# Nanobody swaps against a DUF6673 protein

A lone tyrosine marked one end of the site on this target, a DUF6673 domain-containing protein from Ethanoligenens harbinense. Beyond it ran a mostly helical surface, with nonpolar side chains bordered by aspartates and lysines. All structures here were modelled, and every binding outcome is a prediction drawn from the computed interface, not a measurement.

Target sequence: MEINGVTLDLDLDDMDKAEQVQKVIEGMQSKIEQVKETDDYVTGGRKVCRIVNDCFNQIFGTGTSEKIFEGMKLTPHIDAFVALGDAIKEQKEQQNAHMQSVCHKYSPNRTERRARKK

Starting nanobody (VHH): QVQLVESGGGSVQAGGSLRLSCAASGSTRLVVGVGWFRQAPGKEREGVAALRLRGGSTYYADSVKGRFTVSLDNAKNTVYLQMNSLKPEDTALYYCAALDITGFLSLSEEEYAYWGQGTQVTVSA

Computed backbone of the complex, before any changes:
Amino acid sequence: MEINGVTLDLDLDDMDKAEQVQKVIEGMQSKIEQVKETDDYVTGGRKVCRIVNDCFNQIFGTGTSEKIFEGMKLTPHIDAFVALGDAIKEQKEQQNAHMQSVCHKYSPNRTERRARKK
Amino acid sequence: QVQLVESGGGSVQAGGSLRLSCAASGSTRLVVGVGWFRQAPGKEREGVAALRLRGGSTYYADSVKGRFTVSLDNAKNTVYLQMNSLKPEDTALYYCAALDITGFLSLSEEEYAYWGQGTQVTVSA
């Protein structure tokens, strides 16, 4: 995948990478909730940027956020994290479609399988 | 916290149109998407449409494609669901839901962090 001209290697077919990514994303919910408790725009915005920086560095390696981002600009950090989420979802959907295609190919009764989906 | 308020529900005859509104207030800077969901009596809640607030990406359930349109008015911080060619099977309680930065844009309700209380849409034959 590519963000702000930087190529990032995201391969969720590798189960060790998929587990790492899942843990990093799950940890972000708690951190984001802490940001919601602050009323100050600048403080909250800086916290979001730091959380996104840490996320990219944990997934793609130390120094990654410095390659992608110029300082603490909030909108670019939000957009980049949304793009990462979209890439994760797209790979999971491709893997699910592949597995369904394999199961369909070896189904002993195609008509019975269609009825089960209803 | 984020508060969502739906409006624009009501009764209409089949073939008619309604426009639902979803107004967001509170700490919305981390809200990156909005989804519309519906629950008919005796059925599970299902995703109808979803919108990315930046970039304009949209998703629609197959049952509403070509009839429903989701859109954003940035100036009013309001998301709309335009429902055309309504059918009796569209009768449901309609919810808007907000996606924060930790969720993924989808029609799966599990991704959405904040929910409105719903607005009733009733379509008569």
């Amino acid at each position: 995948m590519e963000i702000n001209g930087v190529t990032l290697d995201l391969d969720l077919d590798d189960m060790d990478k998929a587990e790492q990514v899942q843990k990093v994303i799950e940890g972000m919910q708690s951190k984001i909730e802490q940001v919601k408790e602050t009323d100050d725009y600048v403080t909250g915005g800086r916290k979001v940027c730091r959380i996104v920086n840490d996320c990219f560095n944990q997934i793609f390696g130390t120094g990654t956020s410095e390659k992608i981002f110029e300082g603490m600009k909030l909108t670019p950090h939000i957009d980049a994290f949304v793009a990462l989420g979209d890439a994760i979802k797209e790979q999971k959907e491709q893997q699910n479609a592949h597995m369904q295609s394999v199961c369909h190919k070896y189904s002993p009764n195609r008509t019975e399988r269609r009825a089960r989906k209803k | 916290q984020v508060q969502l308020v739906e409006s624009g529900g009501g009764s209409v005859q089949a073939g008619g149109s309604l426009r639902l509104s979803c107004a967001a207030s509170g700490s919305t800077r981390l809200v990156v998407g909005v989804g519309w969901f519906r629950q008919a009596p005796g059925k599970e809640r299902e995703g109808v449409a979803a919108l990315r607030l930046r970039g304009g990406s949209t998703y629609y359930a197959d049952s509403v494609k070509g009839r429903f349109t989701v859109s954003l008015d940035n100036a009013k911080n309001t998301v709309y669901l335009q429902m055309n060619s309504l059918k009796p099977e569209d009768t449901a309680l309609y919810y808007c839901a907000a996606l924060d930065i930790t969720g993924f844009l989808s029609l799966s309700e599990e991704e959405y962090a904040y929910w409105g209380q719903g607005t009733q849409v009733t379509v008569s034959a």

Numbering runs sequentially along each chain and follows no antibody scheme. At each step, a script made one or more swaps in the parent, the best nanobody up to that point.

## Step 1: Arg29→Phe

Our model suggested that Arg29→Phe, in CDR1, enhanced recognition of the target. The arginine had only grazed target Thr38, Asp40, Tyr41, Gly44 and Ile78, whereas phenylalanine settled against Val35, Tyr41, Gly44 and Leu74. Glycine leaves room on a helix surface, and a flat, nonpolar ring probably filled that space better than a flexible, charged chain. This variant became the parent.

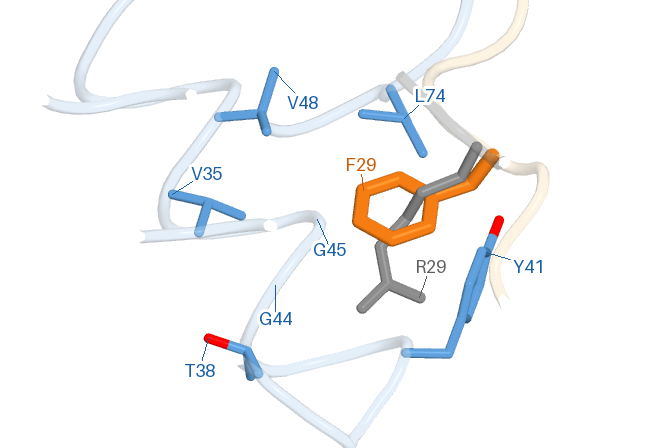
Arg29→Phe near target Val35, Tyr41, Gly44 and Leu74, with the old side chain in gray, the new one in orange and target residues in blue. The close-ups each come from a single predicted structure, whose polar contacts are dashed; only those that persist from model to model count as bonds in the text.

## Step 2: Leu30→Tyr

The bottom line on Leu30→Tyr, in CDR1, was poorer predicted binding. Leucine had rested on target Val48, but tyrosine lay against Lys36 instead, as did the binder's Tyr114. Binder Phe29 left target Leu74 for Val48. The larger, more polar ring apparently fitted the leucine's place poorly and rearranged the loop. The parent was kept.

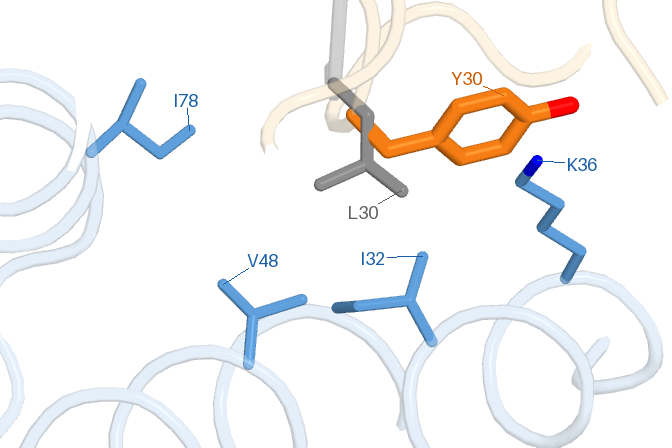
Leu30→Tyr with target Ile32, Lys36, Val48 and Ile78.

## Step 3: Arg54→Gln and Ile101→Phe

The Arg54→Gln and Ile101→Phe pair was predicted to reduce affinity sharply. In the parent, CDR2's Arg54 lay against target Thr75 and formed a salt bridge with Asp79, while CDR3's Ile101 nestled among Ile32, Ile78, Phe81 and Val82. The variant could not be placed reliably on the target and was dropped. Lost charge, added bulk or both could have been responsible.

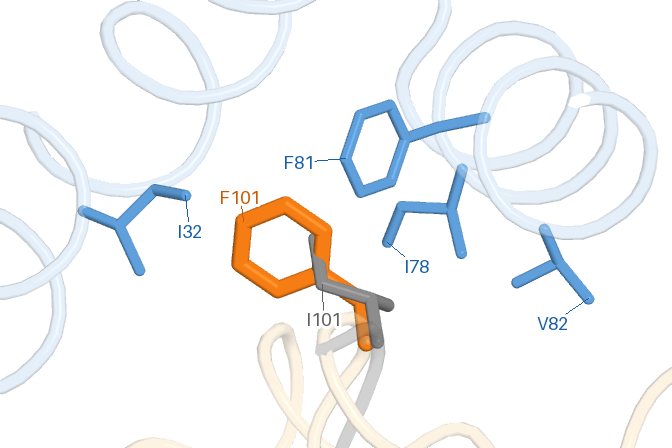
Ile101→Phe among target Ile32, Ile78, Phe81 and Val82.

## Step 4: Tyr114→Glu

Relative to the parent, Tyr114→Glu in CDR3 seemed to leave modelled complex formation unaffected. Tyrosine had only brushed target Lys36, and glutamate made no lasting contact. An acid near a lysine might be expected to pair with it, but no salt bridge appeared, perhaps because this peripheral side chain remained in solvent. Tyr114 stayed.

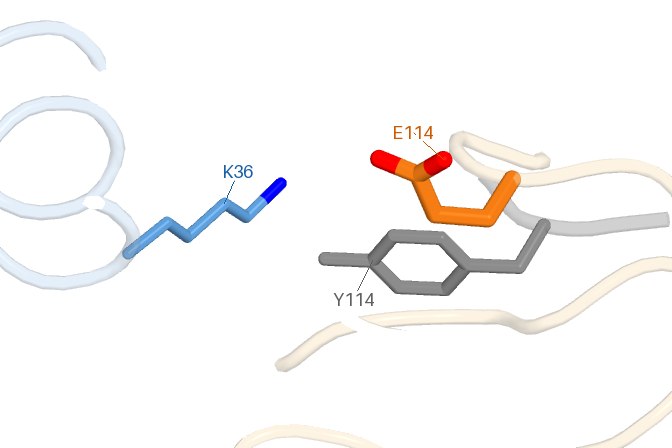
Tyr114→Glu beside target Lys36.

## Step 5: Arg52→Gln

Our model suggested that Arg52→Gln, in CDR2, severely hindered recognition of the target. Arginine had formed a salt bridge with target Asp86, and with glutamine no dependable complex emerged. Glutamine can donate hydrogen bonds but is shorter and uncharged, so the interface probably relied on arginine's charge, reach or both. The swap was discarded.

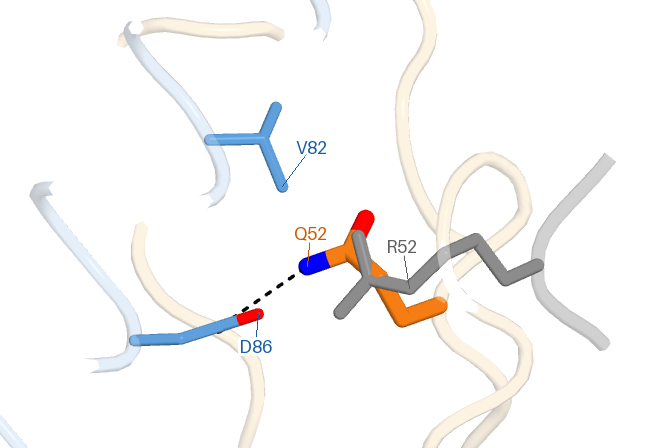
Arg52→Gln near target Val82 and Asp86.

## Step 6: Val32→Thr

For Val32→Thr in CDR1, the prediction came down to poorer binding. Both residues sat against target Val82, although the variant lost the packing of binder Phe104 against target Lys89. Threonine has nearly valine's shape, with a hydroxyl in place of a methyl. Holding that polar group against a nonpolar surface may have been the cost. Valine was retained.

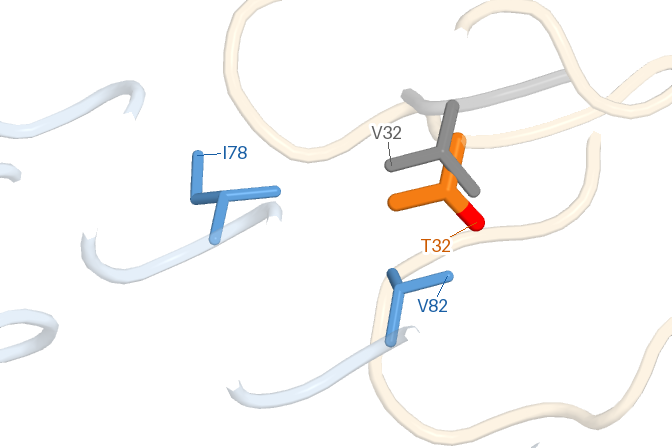
Val32→Thr beside target Ile78 and Val82.

## Step 7: Val32→Ile and Asp100→Arg

Together, Val32→Ile and Asp100→Arg made a strongly affinity-reducing change in the model. Binder Val32 had contacted target Val82, and CDR3's Asp100 had formed a salt bridge with target Lys36, despite lying near the like-charged Glu33. The variant had no trustworthy binding mode. Arginine might have repelled Lys36, or isoleucine might have crowded Val82, but the effects could not be separated. Neither swap was kept.

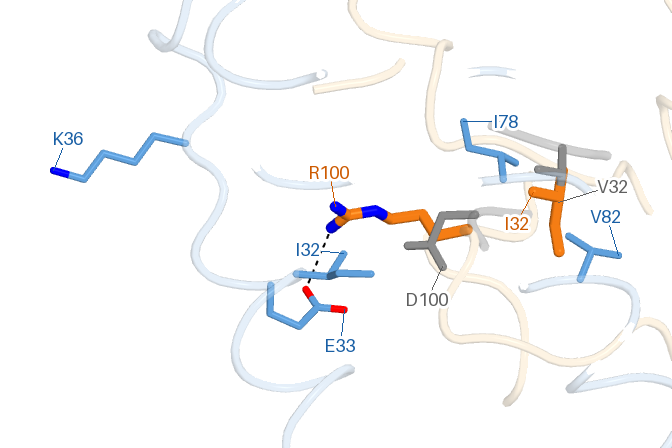
Val32→Ile and Asp100→Arg with target Glu33, Lys36, Ile78 and Val82.

## Step 8: Leu30→Val and Tyr114→Trp

Compared with the parent, Leu30→Val with Tyr114→Trp seemed to disfavor the modelled complex. The shorter valine only skimmed target Val48, which leucine had covered, while tryptophan leaned more firmly on Lys36 than tyrosine had. Binder Gln1 and Ser27 gained hydrogen bonds to the target backbone, but Phe29 again traded target Leu74 for Val48. That echo of step 2 pointed toward position 30 without isolating it. The parent stood.

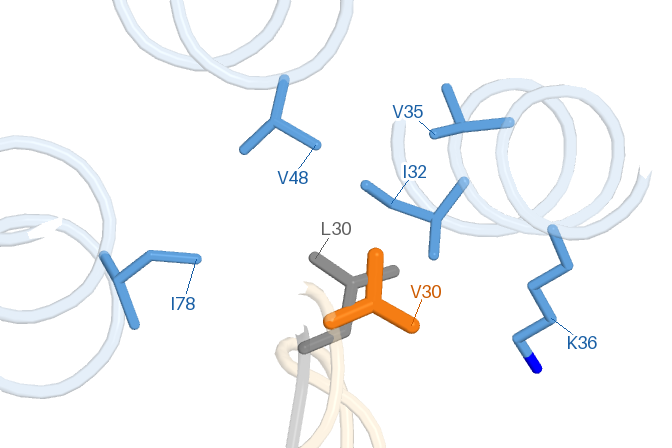
Leu30→Val near target Val35, Lys36 and Val48.

## Step 9: Phe29→Arg and Arg54→Ser

Our model suggested that Phe29→Arg with Arg54→Ser greatly hindered recognition. The pair removed the ring that lay against target Val35, Tyr41, Gly44 and Leu74, along with the salt bridge to Asp79, and no reliable complex was found. The starting nanobody had docked with Arg29, so the serine probably added damage beyond the reversal of step 1. Both swaps were dropped.

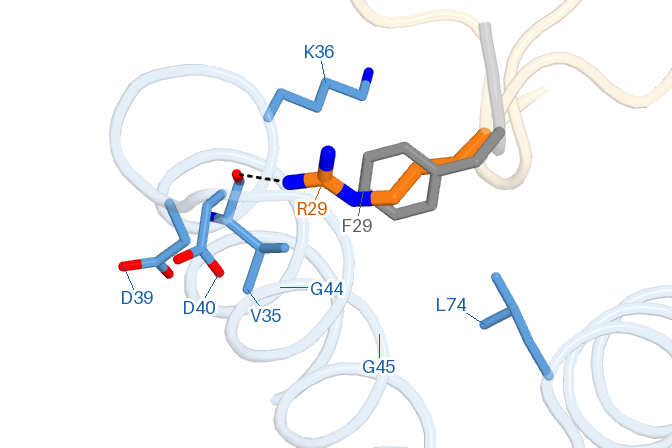
Phe29→Arg near target Val35, Gly44 and Leu74.

## Step 10: Leu30→Pro

The verdict on Leu30→Pro was far poorer predicted binding. Leucine's contact with target Val48 gave way to a model too uncertain to interpret. Proline has little reach and restricts the backbone, so it may have both uncovered Val48 and distorted CDR1. Leucine stayed.

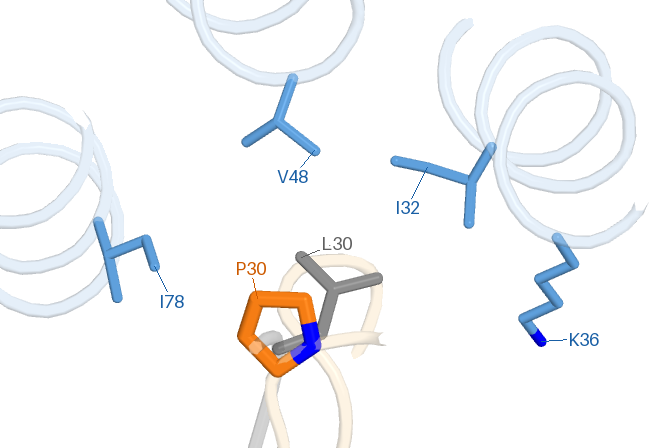
Leu30→Pro with target Ile32, Lys36, Val48 and Ile78.

## Step 11: Thr102→Val

Thr102→Val, in CDR3, was computed to be roughly affinity-neutral. Threonine had lightly touched target Gln29, Ile32 and Glu33. Valine sat more closely against Gln29 and Ile32, and binder Leu105 gained a backbone hydrogen bond to target Lys89. The extra contacts brought no clear benefit, perhaps because these mixed polar and nonpolar surroundings suited either residue. The parent was unchanged.

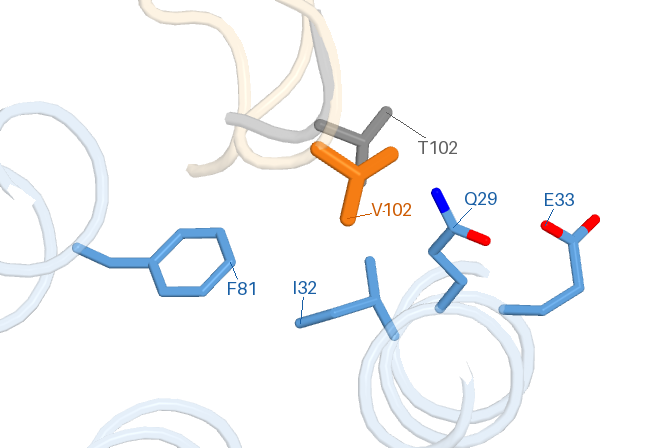
Thr102→Val near target Gln29, Ile32, Glu33 and Phe81.

## Step 12: Arg54→Leu

Relative to the parent, Arg54→Leu seemed to strongly disfavor complex formation in the model. Arginine had lain along target Thr75 and paired with Asp79, whereas the leucine variant found no convincing placement. Leucine offers nonpolar bulk but cannot partner a carboxylate. This lone swap showed that the position mattered, and lost charge pairing could also account for steps 3 and 9. Arg54 was retained.

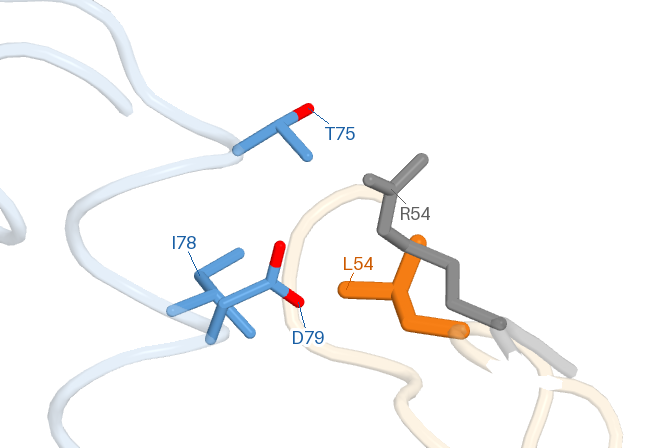
Arg54→Leu beside target Thr75, Ile78 and Asp79.

## Step 13: Ile101→Leu and Leu105→Phe

Our model suggested that Ile101→Leu with Leu105→Phe, both in CDR3, enhanced recognition. The binder shifted, and Leu101 kept isoleucine's contacts with target Ile32, Ile78 and Phe81, though not Val82. Phe105 made a backbone hydrogen bond to target Lys89, which Leu105 had merely grazed. Binder Thr102 gained packing against target Glu33, while Asp100 and Phe104 lost theirs against Lys36 and Lys89, respectively. The loop may have seated better overall, but neither swap could be credited alone. The pair entered the parent.

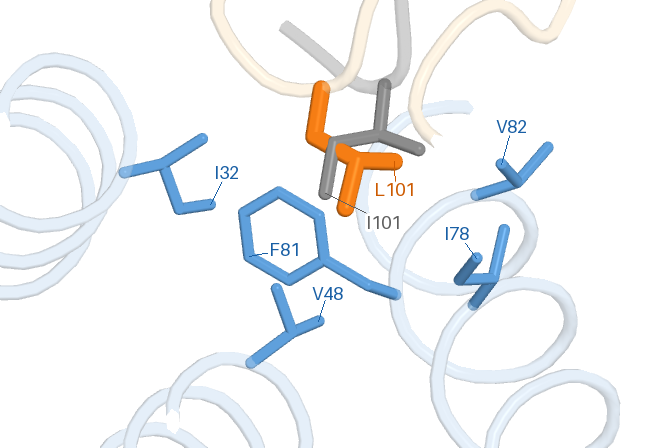
Ile101→Leu among target Ile32, Val48, Ile78, Phe81 and Val82.

## Step 14: Asp100→Leu and Ala113→Gly

The upshot of Asp100→Leu with Ala113→Gly, both in CDR3, was poorer predicted binding. Leucine lay against target Lys36 without aspartate's salt bridge, and glycine lost alanine's faint contact with that lysine. The binder moved, gaining CDR1 contacts with target Ile32, Val35 and Val48, while Leu101 left Ile32 and Thr102 left Glu33. Lost charge pairing or a more flexible loop could have been the cause. Neither swap was carried forward.

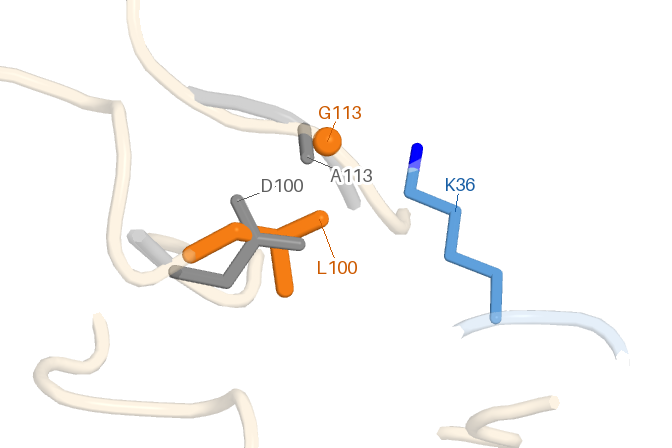
Asp100→Leu and Ala113→Gly beside target Lys36.

## Step 15: Ser57→Lys

Ser57→Lys, in CDR2, was predicted to be an affinity-enhancing change. Serine had made no consistent contact, and lysine just reached target Asp86. Binder Arg52 gained packing against target Val82, while Phe105 lost its backbone hydrogen bond to Lys89. Extra positive charge near the aspartate may have helped, but no new salt bridge formed, and the contacts explained little of the gain. Lys57 joined the parent.

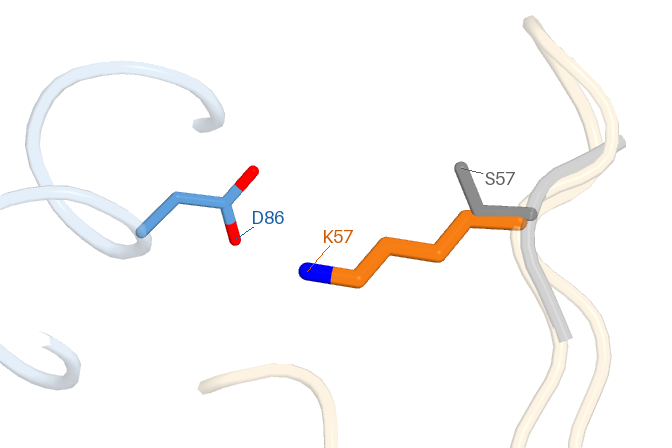
Ser57→Lys near target Asp86.

## Step 16: Phe104→Ser

Against the parent, Phe104→Ser in CDR3 seemed to disfavor the computed complex. The ring had covered target Ile25 and Gly85, whereas serine held no contact. Binder Phe105 regained its hydrogen bond to target Lys89, and Thr102 lost a backbone hydrogen bond to Gln29. Serine was probably too small and polar to cover the helix surface exposed at the glycine. Phe104 stayed.

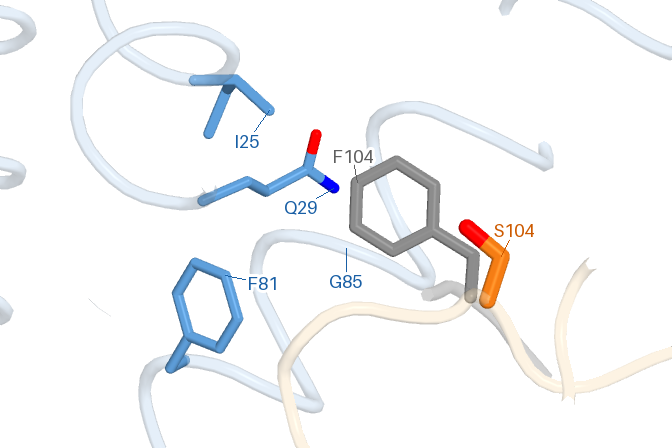
Phe104→Ser near target Ile25, Gln29, Phe81 and Gly85.

## Step 17: Tyr59→Asn

Our model suggested that Tyr59→Asn, in CDR2, had no clear effect on recognition. Tyrosine had hydrogen-bonded to target Lys89, which the shorter asparagine scarcely reached, and binder Phe105 recovered its backbone bond to that lysine. One bond may have offset the other, or both may have been worth little at the edge of the site. Tyr59 was kept.

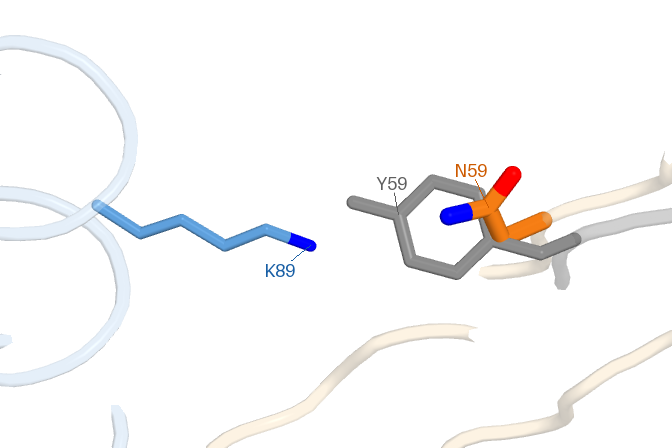
Tyr59→Asn beside target Lys89.

## Step 18: Phe29→Tyr and Leu101→Trp

The bottom line on Phe29→Tyr with Leu101→Trp was improved predicted binding. The binder shifted, and Tyr29 lay against target Tyr41 and Leu74, whereas Phe29 had by then rested mainly on Gly44. Leu101 had contacted target Ile32, Ile78 and Phe81. Tryptophan kept Phe81 and reached Val48, Ile51 and Val52, suggesting room for a large ring between the helices.

Binder Leu30 gained target Ile78, and Phe104 and Phe105 both re-engaged Lys89. The Asp100 salt bridge to target Lys36 was lost, as were Thr102's contacts with Gln29 and Glu33. Fuller nonpolar packing probably outweighed those losses, though neither swap was tested alone. Both were kept.

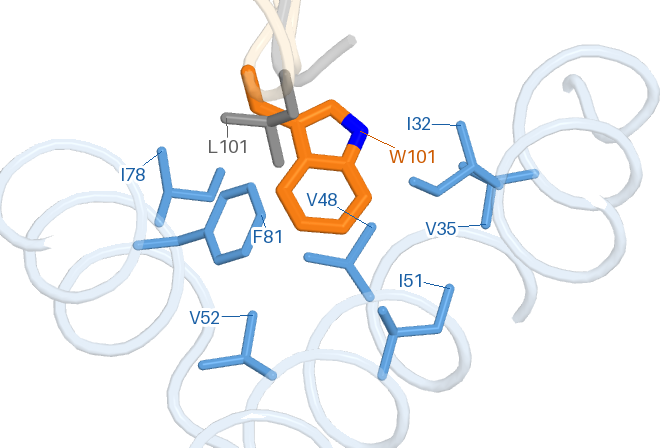
Leu101→Trp among target Ile32, Val48, Ile51, Val52, Ile78 and Phe81.

## The final design

The step 18 variant was the best overall, with a confidently modelled interface and far better predicted binding than the start. Its net changes were Arg29→Tyr, Ser57→Lys, Ile101→Trp and Leu105→Phe.

Final nanobody: QVQLVESGGGSVQAGGSLRLSCAASGSTYLVVGVGWFRQAPGKEREGVAALRLRGGKTYYADSVKGRFTVSLDNAKNTVYLQMNSLKPEDTALYYCAALDWTGFFSLSEEEYAYWGQGTQVTVSA

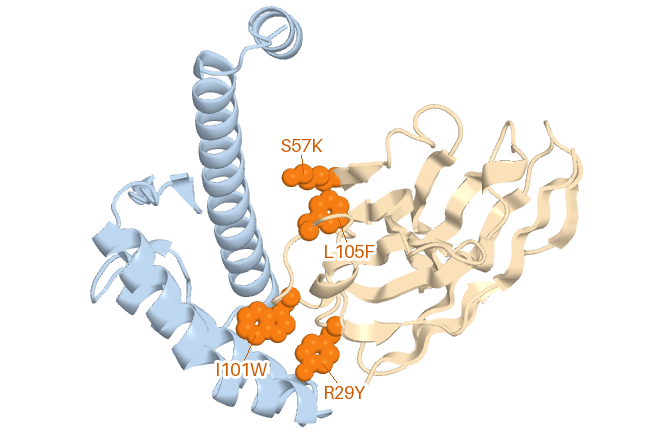
The whole final complex, with the target in pale blue, the binder in pale orange and side chains that differ from the start as orange spheres.

## What this target wants

The predictions favored nonpolar coverage of the helices, with aromatic rings at well-spaced points. These were binder position 29 against target Tyr41 and Leu74, Phe104 over Gly85, and, alongside Tyr29, Trp101 among Val48, Ile51, Val52 and Phe81. Between them, the favored residues were aliphatic: binder Leu30 on target Val48 and Ile78, and Val32 on Val82.

They also favored positive charge in CDR2, above all Arg52 facing target Asp86 and Arg54 facing Asp79, with a less well explained gain from Lys57. Binder positions 59, 102 and 114 tolerated the single swaps tried, and the best design did without Asp100's salt bridge, although both variants that replaced Asp100 fared worse.

The changes to avoid, by these predictions, were neutralizing Arg52 or Arg54, replacing Leu30 with a residue of different size or shape, and putting small polar side chains at positions 32 or 104.